Minibinder design against Immunity protein 70

A loop tyrosine, flanked by a lysine and a glycine, is the landmark of this site on Immunity protein 70 from Lachnospiraceae (the sequence used may be a single domain of it). Nearby lie a leucine and a run of aspartates. All structures and binding outcomes here were predicted by computer, and none was checked by experiment.

Target sequence: MELYLAKTLDGMKKYGPIYDLSMEPAERVESYQFGFEENEWLLDNVIDGINAECDTLLDDGDYDFISADKCKALKDYLKKMDKSMIPSEYHEVIQKLIEFSDKAIEYGTGMAIDL

Starting binder, 94 residues: RKERRKKLLKELKKVLGEEIEEEYKKGKDDPEETKEEKKLLEKRDKIVRELLEELDGDDNPEAKALAEAILSSKFSNREKRKFLFRLIRILDEQ

Predicted starting complex, target first:
Amino acid sequence: MELYLAKTLDGMKKYGPIYDLSMEPAERVESYQFGFEENEWLLDNVIDGINAECDTLLDDGDYDFISADKCKALKDYLKKMDKSMIPSEYHEVIQKLIEFSDKAIEYGTGMAIDL
Amino acid sequence: RKERRKKLLKELKKVLGEEIEEEYKKGKDDPEETKEEKKLLEKRDKIVRELLEELDGDDNPEAKALAEAILSSKFSNREKRKFLFRLIRILDEQ
């Protein structure tokens, strides 16, 4: 399971609204790998809220792309989460989601989530 | 022969994009496949079967395995989408 952040969208493979950011070099795409337990926790606690707030279709076992114009809503949603309700082992993946959404806005690109 | 594979691959990319756009238009709230989605999935599978036949004389076991997995009933359409992404990358690099 991985997060991808596009530094550019130039030359990326595109399928409908989805850019495939996988297998790109680090100068074009930043990535963050997370484990099965983080994936399960995100699915149980976070993903439905993201879908509702950002109008996305994130789901288990799926790859989806979140364009820069949706990343402000994503960042705002994640920052509103009550940190006391987040077990410490999941703080890093939440911080990476926030970091990537912020950078996607800065770059004018987007990010992908492989669940 | 390589021209045939390139044409099939171009068609596959187009059908995959169209299928994903139909899912987005339908949205998450409607779990049922539409007639249009079913037509696109059938067209996708026809193209993958033709690609698998094109690969039969090739020494490309990963591409063959991905094509077989896409045609299998063992996987969901979303799982098959990841197999399609990988299959397309492999064939584009050849």

In the starting model, the binder's helices 1 and 4 met around target Y15. Helix 1 and a binder loop also covered target L57, while basic side chains on helix 4 faced the target's acidic residues. A script chose the mutations, and each variant was built on and compared with the incumbent, the best design up to that point. Mutations always refer to the binder.

Variant 1. E23→K + K28→R changed two binder residues that lay against target L57: E23 in helix 1, and the loop residue K28, which also hydrogen-bonded to the backbone of target L58. Predicted affinity was higher, and this became the incumbent. K23 stayed on L57 and added salt bridges to target D62 and D64. R28 gave up the backbone bond but spanned target N51 and L57, and binder R81 now paired with D62. Turning a negative charge positive beside the aspartates was probably helpful, although the two mutations cannot be credited separately.

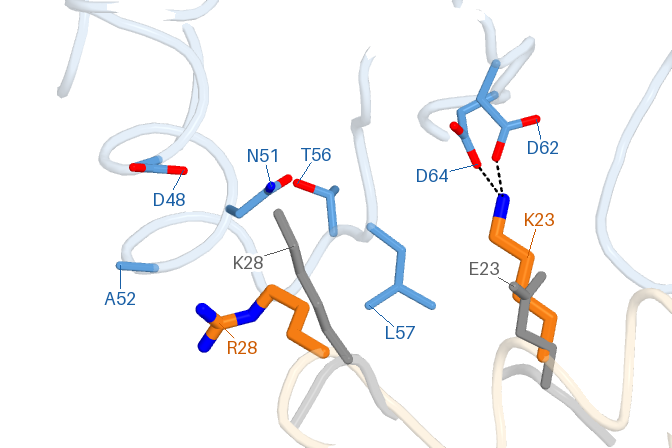
E23→K and K28→R near target N51, L57, D62 and D64, with old side chains in gray, new ones in orange and target residues in blue. Here and below, any dashes link polar atoms that lie close in one sampled model; the text goes by what most predictions agree on, which may be fewer bonds.

Variant 2. Y24→L + R89→L put leucine on both contacting helices. Y24 had rested on target P17, I18 and L57 and hydrogen-bonded to D64. R89 had touched target K13 and M23, bonded to the backbone of D20 and S22, and formed salt bridges with D20 and E24. The result was a large predicted loss, so the incumbent stayed. The variant could not be placed reliably on the target, leaving its contacts unknown. Leucine can supply neither residue's polar bonds, and either substitution could have been responsible.

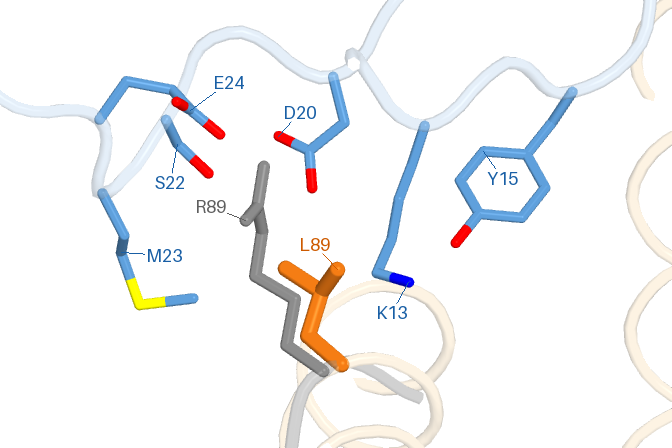
R89→L, with the variant laid onto the earlier design's pose, beside target K13, D20, S22, M23 and E24.

Variant 3. E79→R + I88→V fell in helix 4, where E79 grazed target G61 and I88 lay against target K13 and Y15. This design was predicted to bind more weakly and was dropped. R79 found no lasting partner, and V88 kept K13 but lost Y15. Binder R28 gained a hydrogen bond to the backbone of target N51. Valine is one carbon smaller than isoleucine, and the uncovered patch of tyrosine may explain the loss.

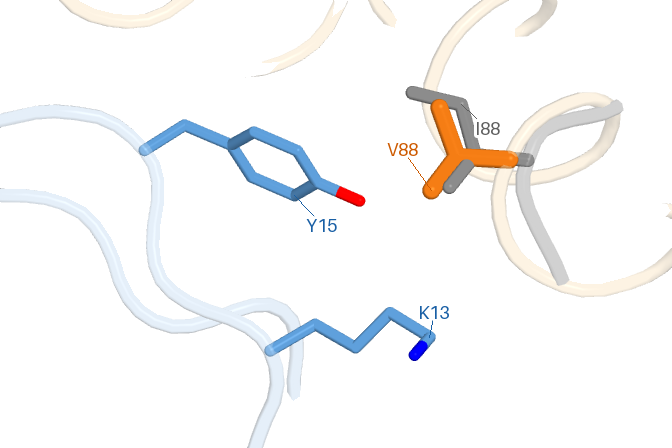
I88→V next to target K13 and Y15.

Variant 4. G17→S + F85→M involved both sides of target Y15. G17 in helix 1 had only skimmed target Y15 and G16, whereas F85 in helix 4 sat against target Y15, D20 and Y63. The pair brought a predicted gain and was carried forward as the new incumbent. S17 made firm contact with Y15, and M85 kept all of the phenylalanine's partners. Binder K82 settled against target G61, while binder I20 left Y15. A small side chain at 17 and a flexible nonpolar one at 85 may fit the tyrosine more snugly, though neither was tested alone.

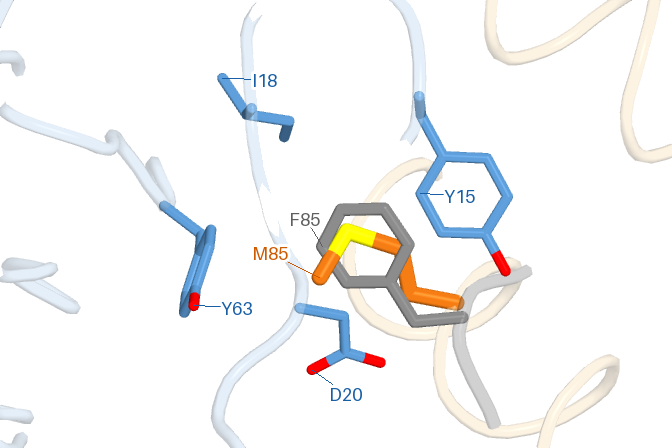
F85→M among target Y15, I18, D20 and Y63.

Variant 5. R28→L + M85→Q replaced the loop arginine that spanned target N51 and L57 and the methionine that met target Y15, D20 and Y63. Predicted affinity was lower, and neither mutation was kept. L28 touched target L57 and D59 but not N51, Q85 lost Y63, and binder K82 came away from target G61. Leucine probably lacked the reach of arginine, and a polar amide may suit the space between two tyrosines less well than methionine does.

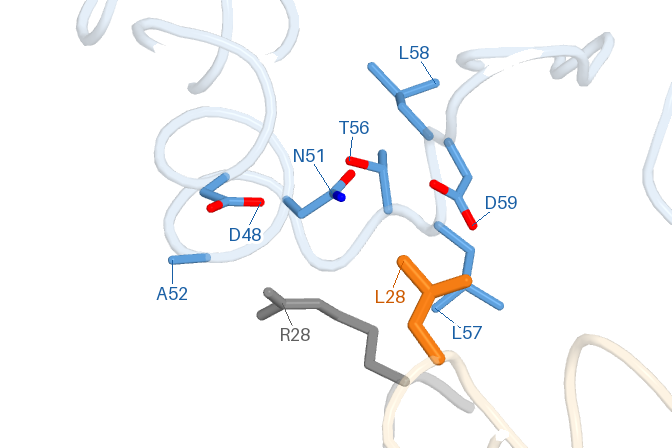
R28→L with target N51, L57, L58 and D59.

Variant 6. R81→A + I88→M altered two helix 4 residues, one salt-bridged to target D62 and the other resting on target Y15. The variant was predicted to bind much more weakly and was set aside. A81 had no stable contact with the target. M88 still met Y15, but binder R89 no longer touched target K13. Removing a positive charge from this acidic face was a likely cost, and the longer methionine may also have disturbed the neighboring arginine.

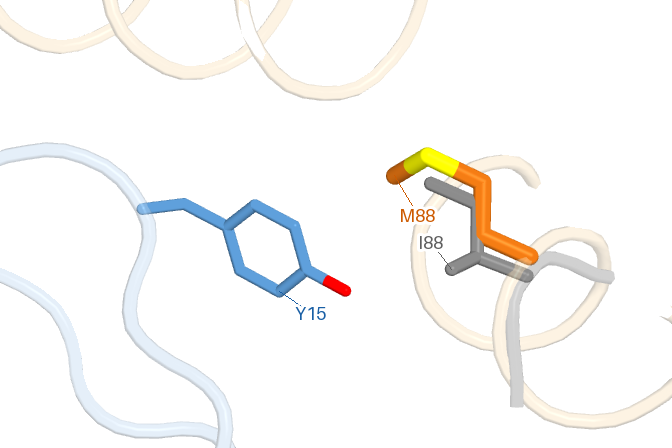
I88→M against target Y15.

Variant 7. R81→M + R86→E exchanged two arginines of helix 4, which had been paired with target D62 and lying along target M23, respectively. A large predicted loss followed, leaving the incumbent in place. M81 only brushed target Y63, and E86 made no consistent contact. Binder K23 lost its bridge to target D64, and binder K82 stopped leaning on G61 and D62. Gains elsewhere, including salt bridges from binder R28 to target D48 and binder R78 to D62, did not compensate. The helix had become considerably less positive, which probably suited the acidic target poorly.

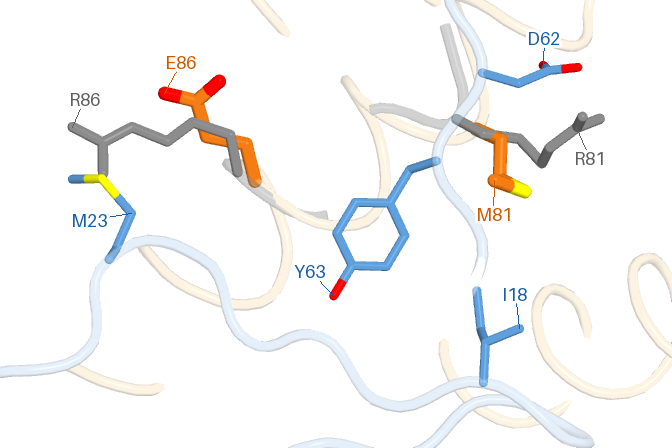
R81→M and R86→E with target I18, M23, D62 and Y63.

Variant 8. K13→Y + K23→V replaced two lysines of helix 1. Binder K13 lay on target Y15, close to the like charge of the target's own K13, while K23 touched target L57 and bridged to D62 and D64. Predicted affinity fell, and the variant was discarded. Y13 contacted target K14 and Y15 and hydrogen-bonded to the K14 backbone. V23 had no salt bridges and scarcely reached L57. Any relief of repulsion at position 13 seems to have been outweighed by the loss at 23, in line with variant 1.

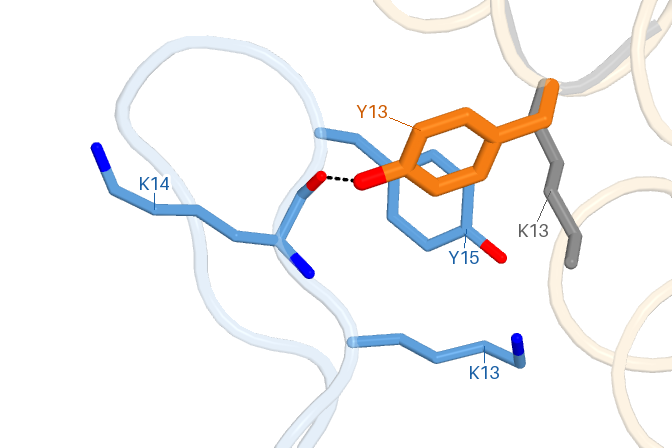
K13→Y beside target K13, K14 and Y15.

Variant 9. K13→I + G27→V changed the same lysine on target Y15, together with a loop glycine at the edge of target L57. The outcome was a predicted loss, and the incumbent was retained. I13 still lay on Y15, but V27 had no persistent contact. Binder K82 slipped off target G61, and binder R89 off target K13. Removing the like charge had again brought no net benefit. Branched valine may have strained a loop that relied on glycine's flexibility, although the contacts do not establish this.

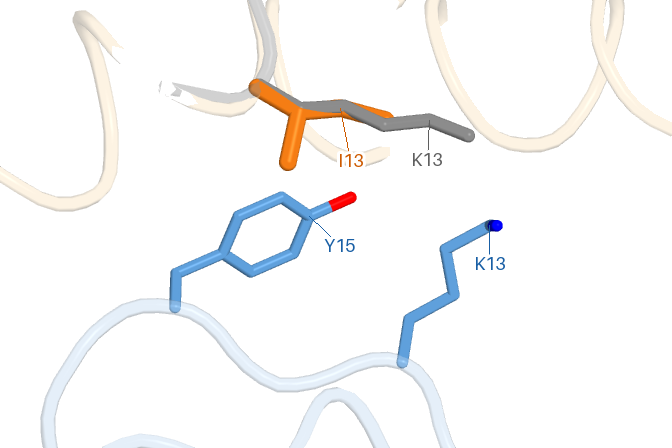
K13→I near target K13 and Y15.

Variant 10. E79→I + R86→K concerned the rim of helix 4, where E79 lightly touched target G61 and R86 lay along target M23. Predicted affinity was essentially unchanged, so the incumbent stood. I79 and K86 made only glancing contact with those same partners, and binder I20 regained target Y15. Both positions appeared to tolerate some change. Unlike the glutamate of variant 7, lysine preserved the positive charge at 86.

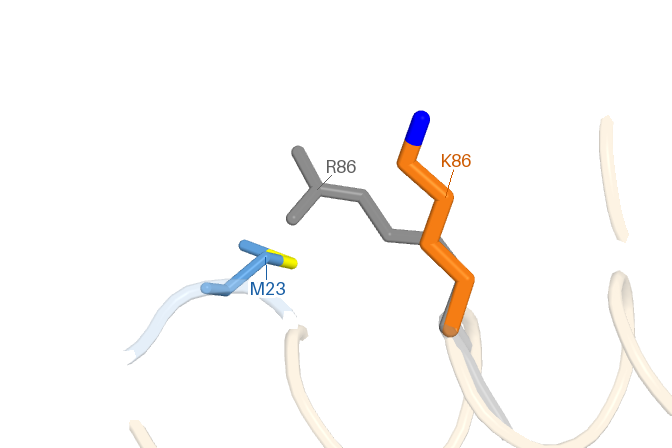
R86→K next to target M23.

Variant 11. L16→Y + R28→Y introduced tyrosines in place of a helix 1 leucine on target Y15 and the loop arginine on target N51 and L57. Predicted affinity was far lower, and the pair was not adopted. Y16 still touched Y15, but Y28 held no steady contact. On helix 4, binder M85 lost target Y15, and binder K82 lost both Y63 and its hydrogen bond to the G61 backbone. The larger ring at 16 may have crowded the tyrosine site, adding to the loss at the loop.

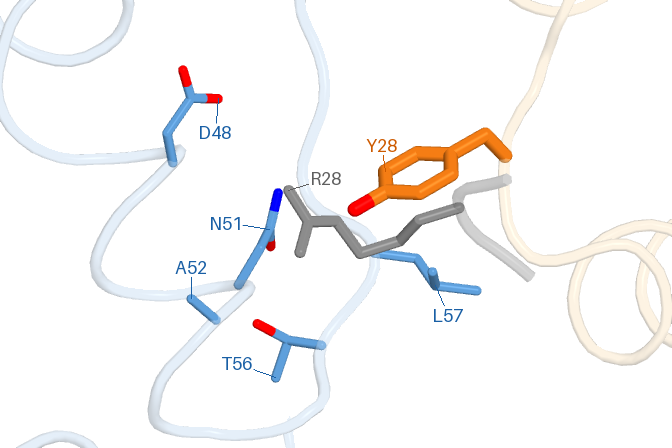
R28→Y with target D48, N51, A52, T56 and L57.

Variant 12. S17→M + R28→Y combined that same replacement of the arginine on target N51 and L57 with a change to the serine on target Y15. This too was predicted to bind much more weakly and was dropped. M17 remained on Y15, while Y28 reached L57 but not N51. Binder E21 left target G16, binder K82 stopped leaning on D62, and binder R89 traded its backbone bond to D20 for one to M23. Tyrosine at 28 was common to both large losses and is a suspect, though each variant also enlarged a residue beside Y15.

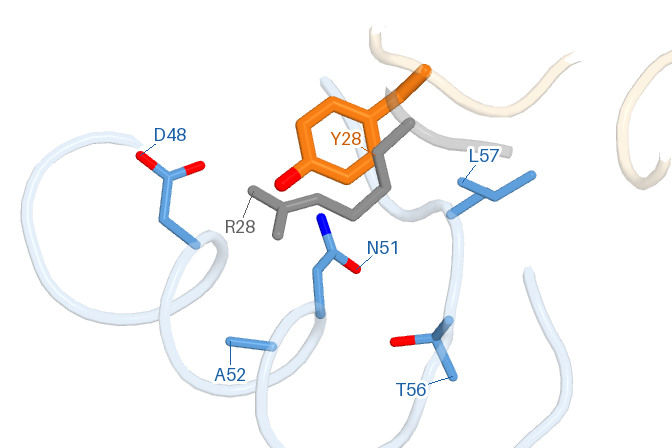
R28→Y, from the variant also carrying S17→M, near target N51, T56 and L57.

Variant 13. Y24→W + R81→K kept the chemical class of both residues. Y24 had covered target P17, I18 and L57 and hydrogen-bonded to D64, and R81 had bridged to target D62. The modelled affinity dropped, and the incumbent held. K81 preserved the bridge and added a hydrogen bond to the backbone of target Y63. W24 kept P17 and L57 but lost I18 and D64, while neighboring binder K23 lost L57 and D64. Tryptophan, bulkier and without a hydroxyl, was the likelier cause.

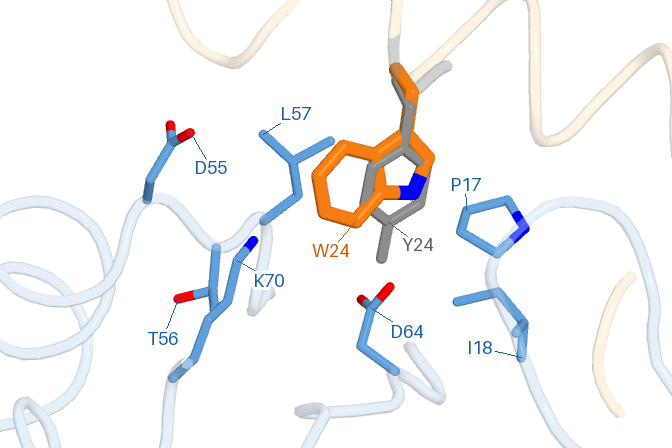
Y24→W among target P17, I18, L57 and D64.

Variant 14. L16→V + Y24→G shrank two helix 1 residues, the leucine on target Y15 and the tyrosine contacting target P17, I18, L57 and D64. The predicted loss was large, and the variant was abandoned. As in variant 2, no dependable binding arrangement emerged. Both variants lacked an aromatic ring at 24, whereas the tryptophan variant could still be placed, which suggests that the ring anchors the binder. Glycine and valine also favor helices less than the residues they replaced.

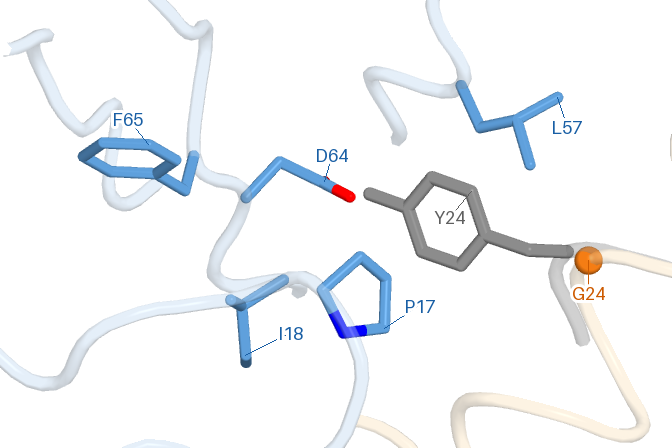
Y24→G, with the variant laid onto the earlier design's pose, near target P17, I18, L57, D64 and F65.

Variant 15. G27→Y + E79→N changed two marginal contacts, the loop glycine by target L57 and the helix 4 glutamate by target G61. Binding was predicted to be much weaker, so neither mutation was carried on. N79 still only grazed G61. Y27 lay against L57, but binder R28 lost both L57 and N51. The new ring apparently displaced its neighbor. Together with variant 9, this hints that the loop is best served by glycine at 27.

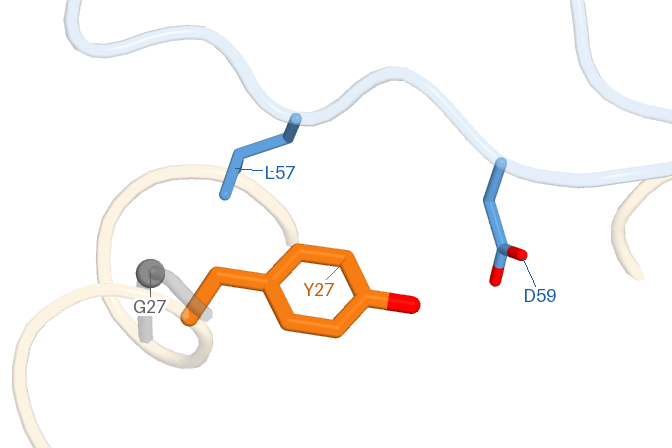
G27→Y beside target L57 and D59.

Variant 16. R28→K + R81→A restored the starting lysine in place of the arginine on target N51 and L57, and removed the side chain bridging to target D62. Predicted affinity was lower, and the incumbent remained. K28 made only faint contact with N51 and L57, A81 had no regular partner, and binder K82 left target G61. Arginine's broad, flat tip probably covers that surface better than lysine's amine. The drop was smaller than in variant 6, which also carried R81→A, suggesting that I88→M had contributed there.

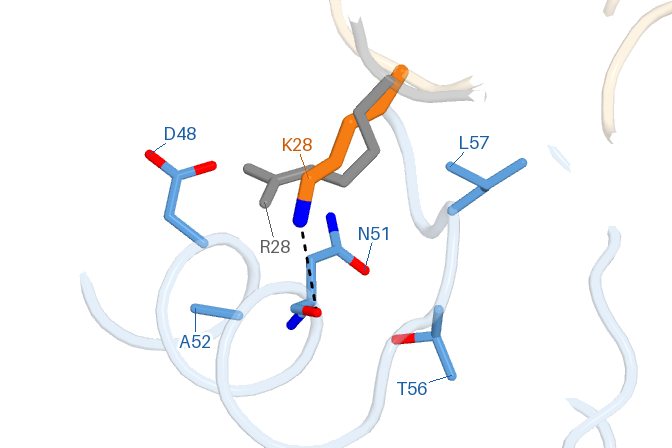
R28→K with target D48, N51, A52, T56 and L57.

The best design overall was variant 4, carrying G17→S + E23→K + K28→R + F85→M. It was predicted to bind far more tightly than the starting binder, with a confidently modelled interface.

Final sequence: RKERRKKLLKELKKVLSEEIEEKYKKGRDDPEETKEEKKLLEKRDKIVRELLEELDGDDNPEAKALAEAILSSKFSNREKRKFLMRLIRILDEQ

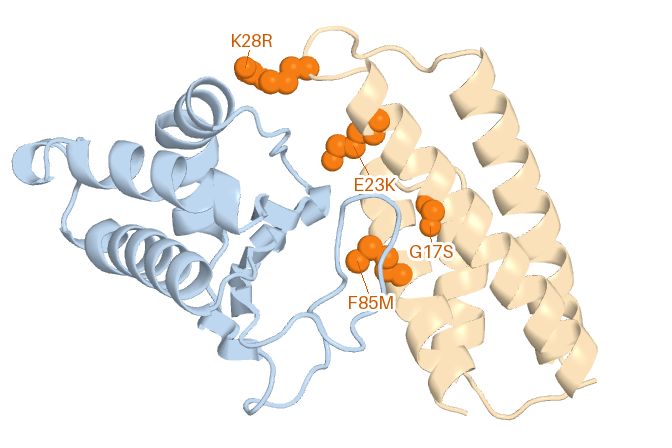
The whole final complex, with the target in pale blue, the binder in pale orange and the side chains that differ from the start as orange spheres.

The predictions favor a binder that encloses target Y15 with modestly sized side chains: leucine at 16, serine at 17, methionine at 85 and isoleucine at 88. They favor tyrosine at binder position 24, with its ring on target P17, I18 and L57 and its hydroxyl at D64. In the loop, glycine at 27 and arginine at 28 gave the preferred cover of target N51 and L57.

Around these contacts, the models favor long, positive side chains. Binder K23, R78, R81 and K82 faced target D59, D62, D64 and D114, and binder R89 engaged target D20 and E24. Binder D92 supplied the opposite charge for target K13. Positions 78, 82 and 92 were never varied, so their roles rest on contacts alone, and every other inference comes from paired mutations. The predictions argue against losing the ring at 24, stripping positive charge from 23 or the contacting face of helix 4, adding bulk beside target Y15, and placing an aromatic residue at 27 or 28.